Q: The target is a DUF982 domain-containing protein from Mesorhizobium: MQDAFFAVPIIVETEITGEFRALSSASEAAIFMMERWPESRGPRFQAALQACTGLLSIAEHVENARRAFLTAAKEAGLNVKSVCKGRCSIAPLS

The starting design is a 66-residue minibinder: HNKEEIKEKLFEKMYKEVKKIIKEIRKILEKKAGGSSSAAERIAKAIIKSITISLLKEMFYTVNNV

Predicted starting complex, target first:
Amino acid sequence: MQDAFFAVPIIVETEITGEFRALSSASEAAIFMMERWPESRGPRFQAALQACTGLLSIAEHVENARRAFLTAAKEAGLNVKSVCKGRCSIAPLS
Amino acid sequence: HNKEEIKEKLFEKMYKEVKKIIKEIRKILEKKAGGSSSAAERIAKAIIKSITISLLKEMFYTVNNV
């Protein structure tokens, strides 16, 4: 069975303040959800976990899993970073 | 007819069980691999990853067939 890799890795802060993990694939995201997720999971946790577990997916399913993970993570209060090659999002200039 | 609620309840129960199983397997494999070699640690990590994904697939298969 083939792992599904994100186009852009997810950078998420763990339960340890200042510690970040780079999640490059759906399987890494699923493992993070099982081992490092906060106690208050939120209503989108189940759907996100299922999306990440569906490793039979085409590229479109991989991006859906990435989006579902990010939405669930933000809902659970996890700090996630938008990481892009160049300018994927408009960040404030200092 | 309230299948969404039943699936959610089953998910919660199975998720907790899978989480416990993974935690126990991790303890056993880390104890065996700890302080041994980097090859043993890589093997233990691969086993934990494989078991975790297999348990999750079985969980969602079960949840979706309620």

Where do they meet?

A: Two binder helices lie against a mostly helical site. On the first, Phe11, Tyr15, Val18 and Ile22 cover a patch that includes target Met34, Phe45 and Leu49, while Glu12 and Arg26 form salt bridges with target Arg41 and Glu35. On the second, Lys49 pairs with target Asp3, and Thr52, Leu56 and Phe60 run from target Ile31 to Thr53. Every structure and binding effect here is a computational prediction rather than a measurement.

Q: Call the best design so far the parent sequence. Is the binder's F60K variant predicted to retain less affinity than that?

A: Yes, it is predicted to retain less. Binder Phe60 rests against target Leu49, Gln50 and Thr53. Lysine keeps the last two but loses Leu49, probably because a slender, charged chain covers a hydrophobic patch less well than a ring.

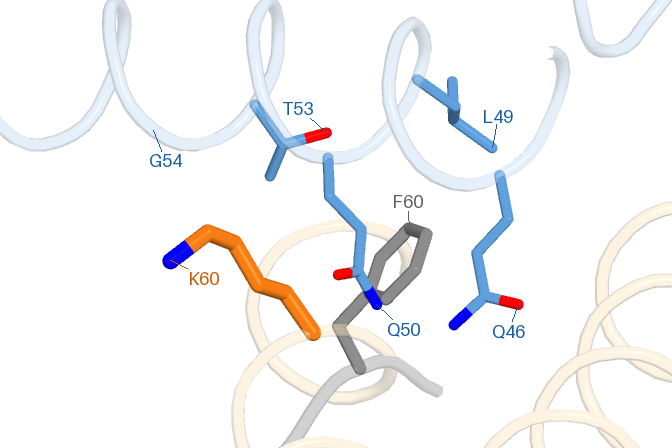
F60K, with the old side chain in gray, the new one in orange, and target residues including Leu49, Gln50 and Thr53 in blue. In every panel, a dashed line is a polar contact in that particular model; the description keeps to bonds found in a majority of the models.

Q: True or false: R26F+K57L is predicted to favor binding.

A: False; it is predicted to disfavor binding. Binder Phe26 touches target Glu35 but cannot replace arginine's salt bridge, and binder Ile22 loses Glu35. Leu57 keeps lysine's contact with target Met1 and adds Thr53. The lost charge pair is a plausible cause, though neither change is isolated.

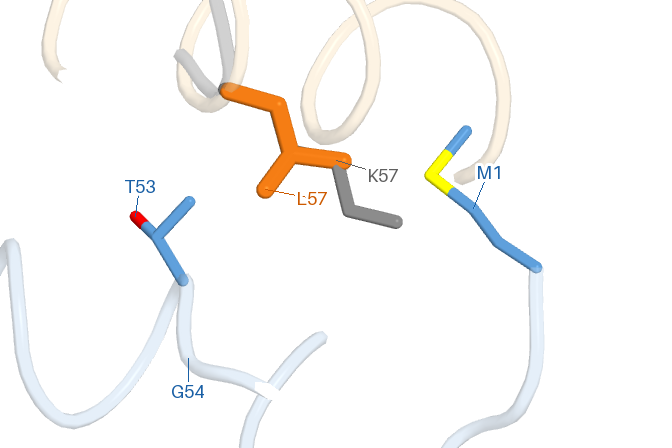
K57L beside target Met1 and Thr53.

Q: Is I22V+F60L expected to increase affinity?

A: No; a decrease is expected. The shorter Val22 no longer reaches target Met34 or Glu35, and Leu60 keeps target Leu49 and Gln50 but loses Thr53. New contacts elsewhere, including a hydrogen bond from binder Tyr15 to the target's Met33 backbone, apparently do not make up for trimming both side chains.

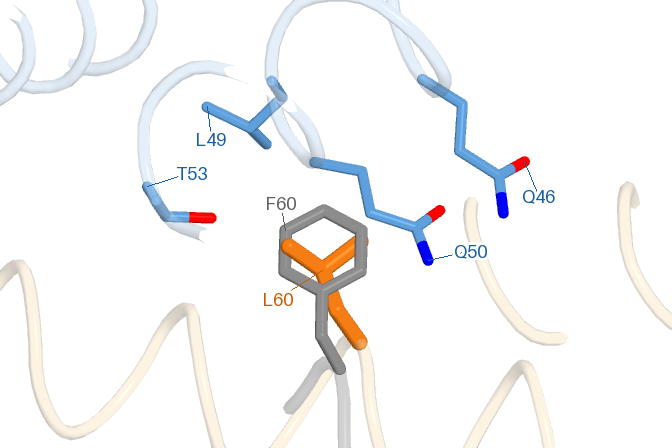
F60L beside target Leu49, Gln50 and Thr53.

Q: What is the expected binding outcome of L56F+F60Y?

A: Likely impaired, and severely. In the parent sequence, binder Leu56 sits among target Met34, Leu49 and Thr53, with Phe60 a helical turn away. Enlarging both may crowd the interface, but the variant cannot be placed reliably on the target, so its contacts are unknown.

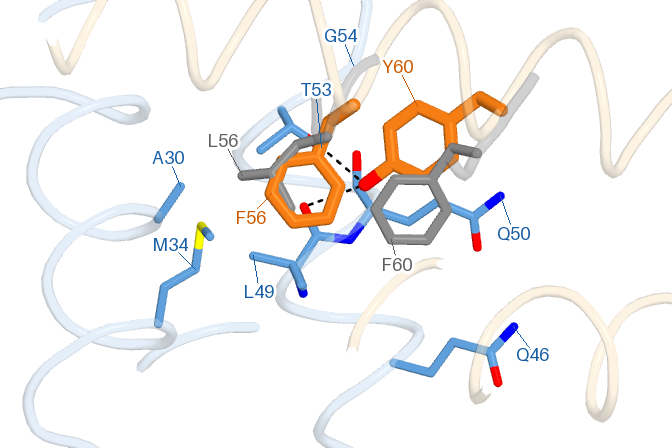
L56F+F60Y with target Met34, Leu49, Gln50 and Thr53.

Q: Classify the predicted effect of F60V on binding as increased, decreased or unchanged.

A: Decreased, by prediction. Valine touches target Gln50 and Thr53 but misses Leu49, suggesting that this position needs reach as well as hydrophobicity. Other contacts shift too: binder Lys57 gains a salt bridge with target Glu60, binder Lys49 loses its bridge with target Asp3, and binder Ile22 disengages.

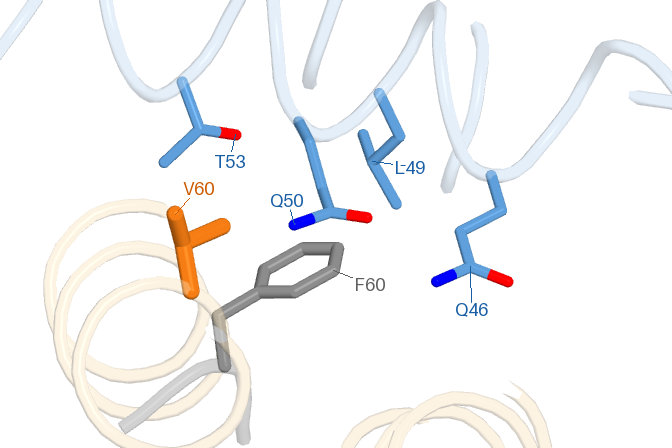
F60V beside target Leu49, Gln50 and Thr53.

Q: Tell me if Y15Q+F60N compromises binding.

A: Yes, predicted binding is badly compromised. Binder Tyr15 normally lies against target Met34, Arg41 and Phe45, and both it and Phe60 become smaller polar amides. That plausibly removes much hydrophobic packing, although there is no dependable model of this complex to inspect.

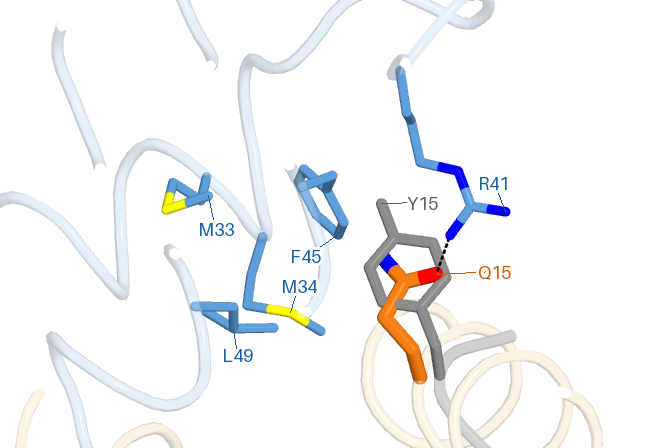
Y15Q with target Met34, Arg41 and Phe45.

Q: Does R26Y+F60L retain less affinity than the parent sequence?

A: Yes, its computed affinity is lower. Binder Tyr26 touches target Glu35 and makes a hydrogen bond in place of the salt bridge. Leu60 trades target Leu49 for Leu55. Either change could be responsible, and new hydrogen bonds to target Met33 and Gln50 do not rescue the pair.

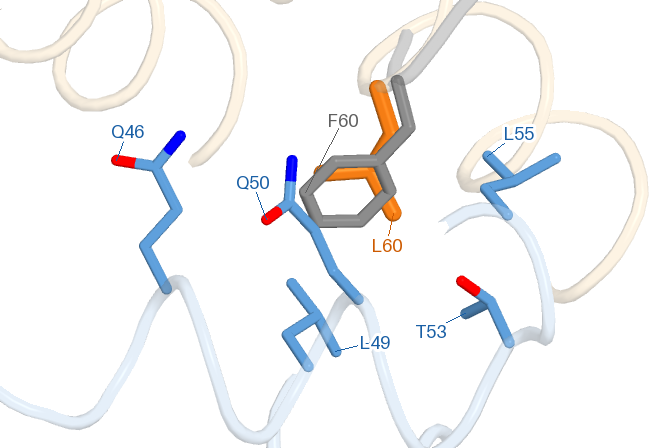
F60L beside target Leu49, Gln50, Thr53 and Leu55.

Q: True or false: Y15F would favor binding.

A: False; predicted binding is essentially unaffected, so tyrosine stays. Phenylalanine keeps target Met34, Arg41 and Phe45 and adds Leu49. Binder Lys19 picks up target Met34, while binder Ile22 loses its contacts. The tyrosine hydroxyl appears dispensable.

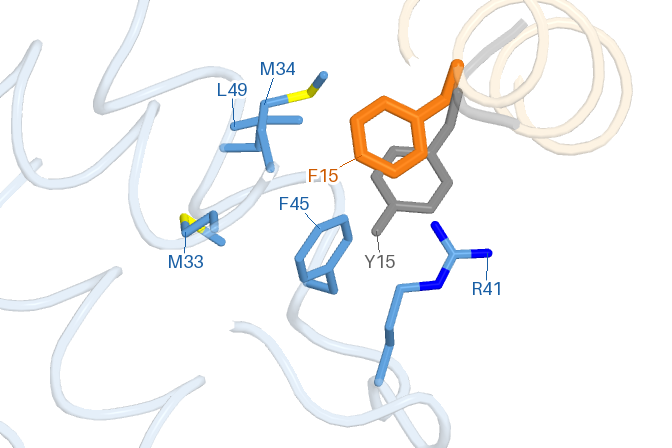
Y15F among target Met34, Arg41, Phe45 and Leu49.

Q: Is I53E expected to increase affinity?

A: No; little change is expected, and it is not kept. Binder Ile53 touches target Ser27, whereas glutamate lies against target Met1, near the negative charge of Asp3. Any repulsion may be offset by the contacts that binder Tyr15 and Lys19 gain.

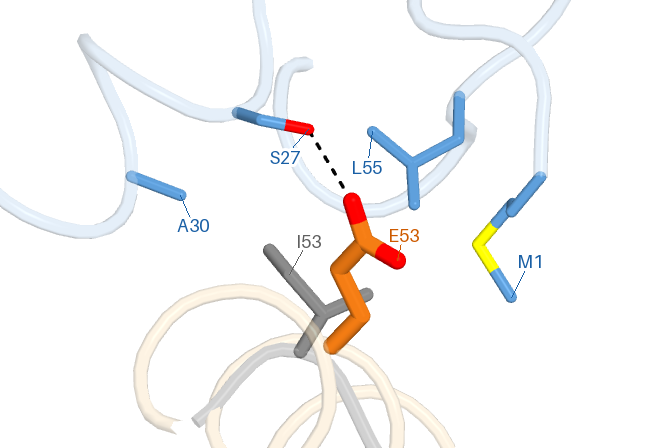
I53E near target Met1, Ser27 and Ala30.

Q: Report the expected binding outcome of F11W.

A: Likely comparable to the parent sequence, which stands. Tryptophan meets the same target residues as phenylalanine: Phe45, Gln46 and Leu49. There seems to be room for the larger ring, but it finds no new partner.

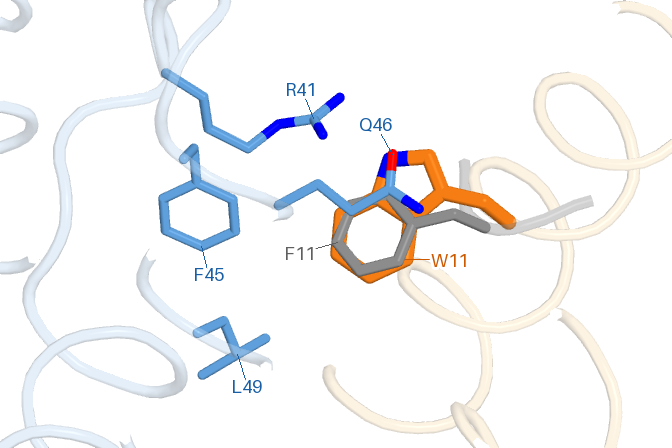
F11W beside target Phe45, Gln46 and Leu49.

Q: With F60Y alone, is predicted binding increased, decreased or unchanged?

A: It is predicted to decrease. Tyrosine keeps only target Gln50, losing Leu49 and Thr53, perhaps because the ring shifts to accommodate its hydroxyl. The setback is smaller than with L56F+F60Y, which suggests that L56F adds harm in that pairing.

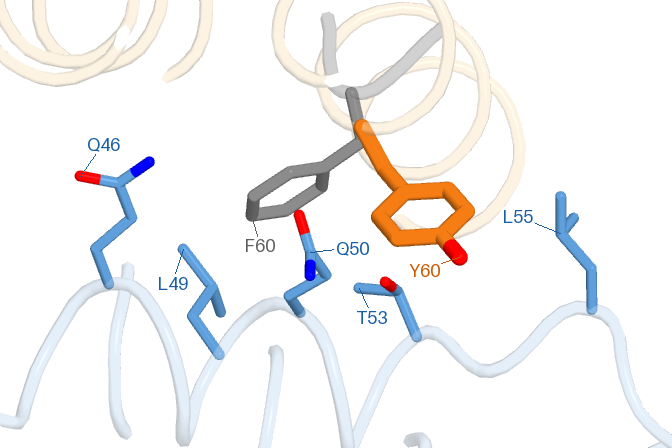
F60Y beside target Leu49, Gln50 and Thr53.

Q: Tell me if Y15Q alone compromises binding.

A: No, modelled binding is about intact, though the change is not adopted. Glutamine only grazes target Met34 and Arg41 and loses Phe45. Binder Lys19 reaches Met34, perhaps compensating despite approaching the like charge of Arg41. The large loss with Y15Q+F60N therefore probably comes from F60N or from the combination.

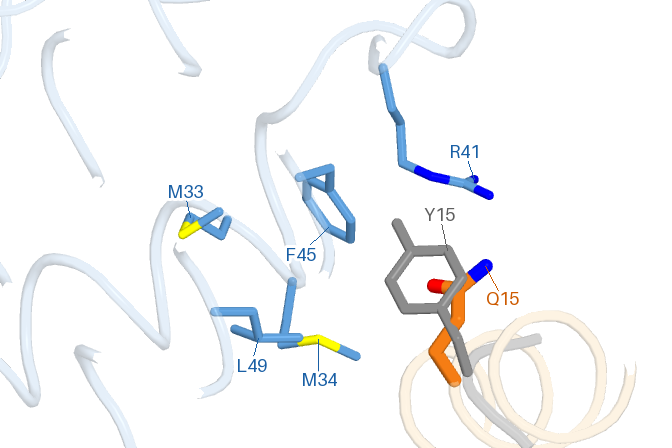
Y15Q near target Met34, Arg41 and Phe45.

Q: Does V18I+K57Q retain less affinity than the parent sequence?

A: No, it is predicted to hold more, and it becomes the parent sequence. Binder Ile18 keeps valine's contact with target Met34 and offers an extra carbon. Position 57 leaves target Met1, and the glutamine settles against target Thr53, hydrogen bonding to its backbone. Binder Phe60 loses Thr53, and Ile22 loses target Glu35. Fuller packing, the hydrogen bond or both could explain the gain.

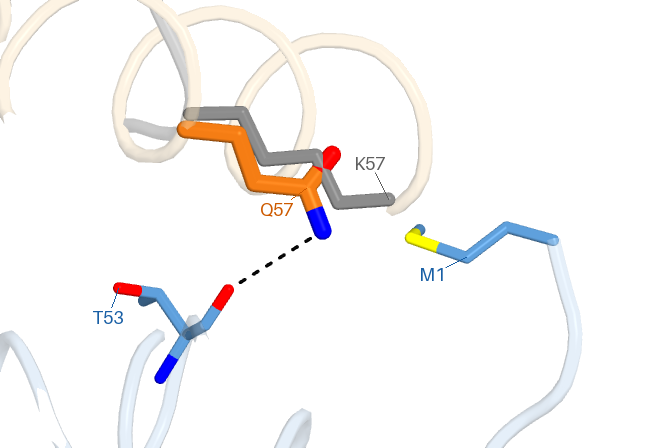
K57Q with target Met1 and Thr53.

Q: True or false: relative to this parent sequence, I48F would favor binding.

A: True, in the prediction, and the change is carried forward. Binder Ile48 has no consistent contact with the target, whereas phenylalanine reaches target Ile31 and Glu35. The ring probably extends the interface by covering the isoleucine and the nonpolar stem of the glutamate.

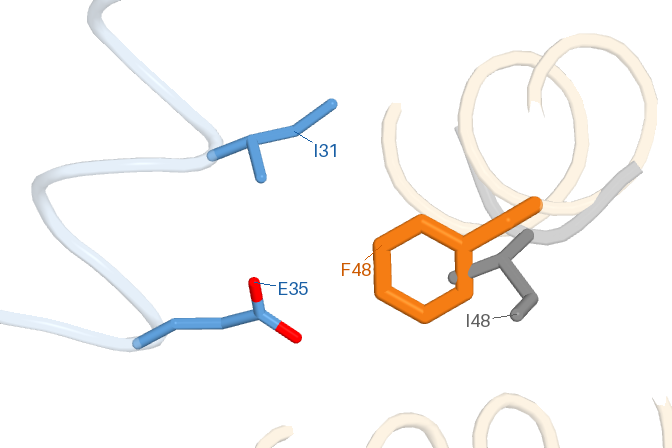
I48F beside target Ile31 and Glu35.

Q: Is Y15F+I53M expected to increase affinity?

A: No; no real change is expected, and neither is kept. Binder Phe15 again adds target Leu49, Met53 keeps target Ser27 and adds Ala30, and Phe60 regains target Thr53. The contacts do not explain why these additions bring no benefit.

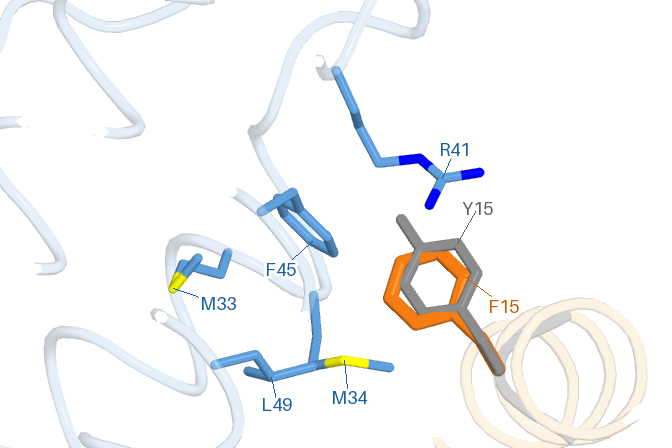
Y15F with target Met34, Arg41, Phe45 and Leu49.

Q: What binding outcome is expected for Y15F+K49T?

A: Likely comparable, so the parent sequence stays. Binder Lys49 pairs with target Asp3 and lies along Ser27 and Ile31. Threonine loses the salt bridge and only brushes the other two, while Phe15 adds target Leu49. Either that bridge contributes little, as is common for exposed charge pairs, or the changes offset each other.

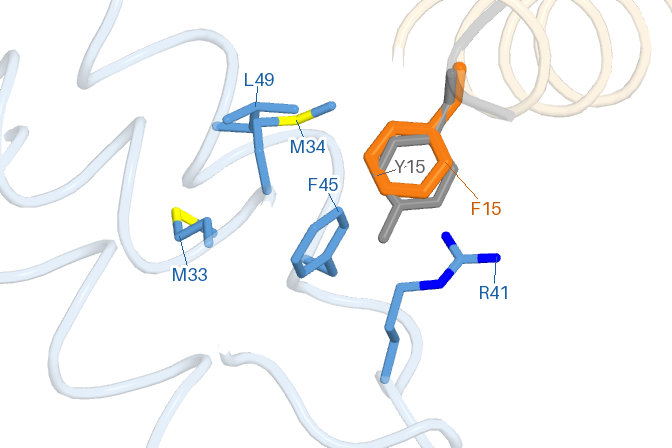
Y15F beside target Met34, Phe45 and Leu49.

Q: How would you classify the effect of K27E on binding?

A: Essentially unchanged in the prediction, and it is not adopted. Neither lysine nor glutamate at binder position 27 makes lasting contact with the target, which is presumably why reversing the charge matters so little.

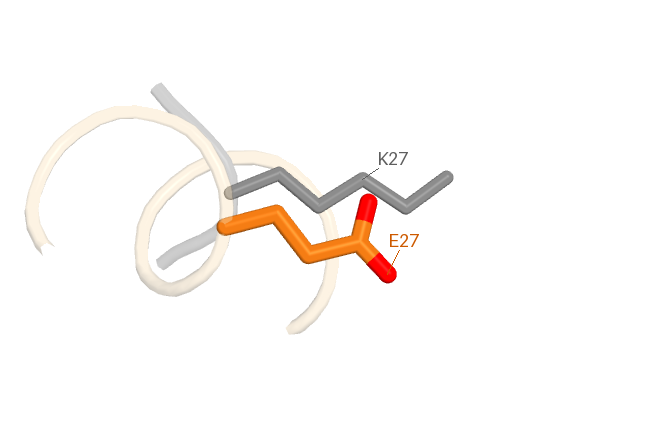
K27E, with no target residue near enough to draw.

Q: Which design is best overall?

A: The one carrying V18I+I48F+K57Q. It is predicted to bind far better than the start, and its interface is modelled with confidence. Its sequence is: HNKEEIKEKLFEKMYKEIKKIIKEIRKILEKKAGGSSSAAERIAKAIFKSITISLLQEMFYTVNNV

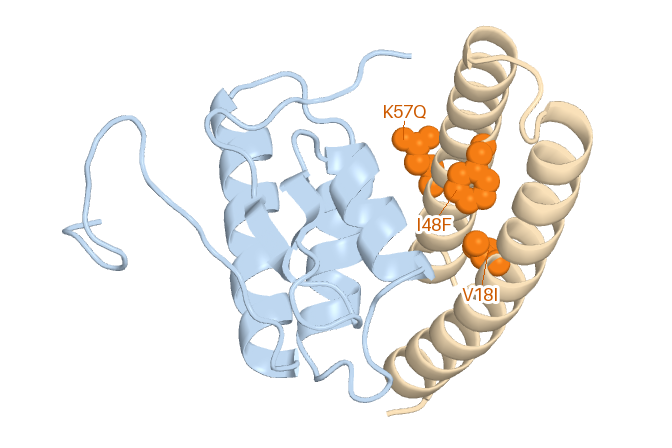
The final complex, with the target in pale blue, the binder in pale orange and the side chains changed by V18I+I48F+K57Q as orange spheres.

Q: What does this target want from a binder?

A: The predictions favor a largely hydrophobic face over target Ile31, Met34, Phe45 and Leu49, supplied by binder positions 11, 15, 18, 22, 48, 56 and 60. Phenylalanine at 48 is the one gain traced to a single change. Isoleucine at 18 and glutamine at 57, with its hydrogen bond to the target backbone, are favored as a pair.

They also favor keeping binder Phe60: lysine, valine and tyrosine each lose target Leu49 and fare worse, and both variants with leucine there fare worse too. Binder Leu56, Ile22 and the Arg26 salt bridge to target Glu35 look worth preserving, though that evidence comes only from paired changes.

There is more freedom at binder position 11, which accepts a larger aromatic ring, and at 15, 27, 49 and 53, which tolerate the replacements tried. The main things to avoid are enlarging positions 56 and 60 together and replacing the rings at both 15 and 60 with small polar side chains.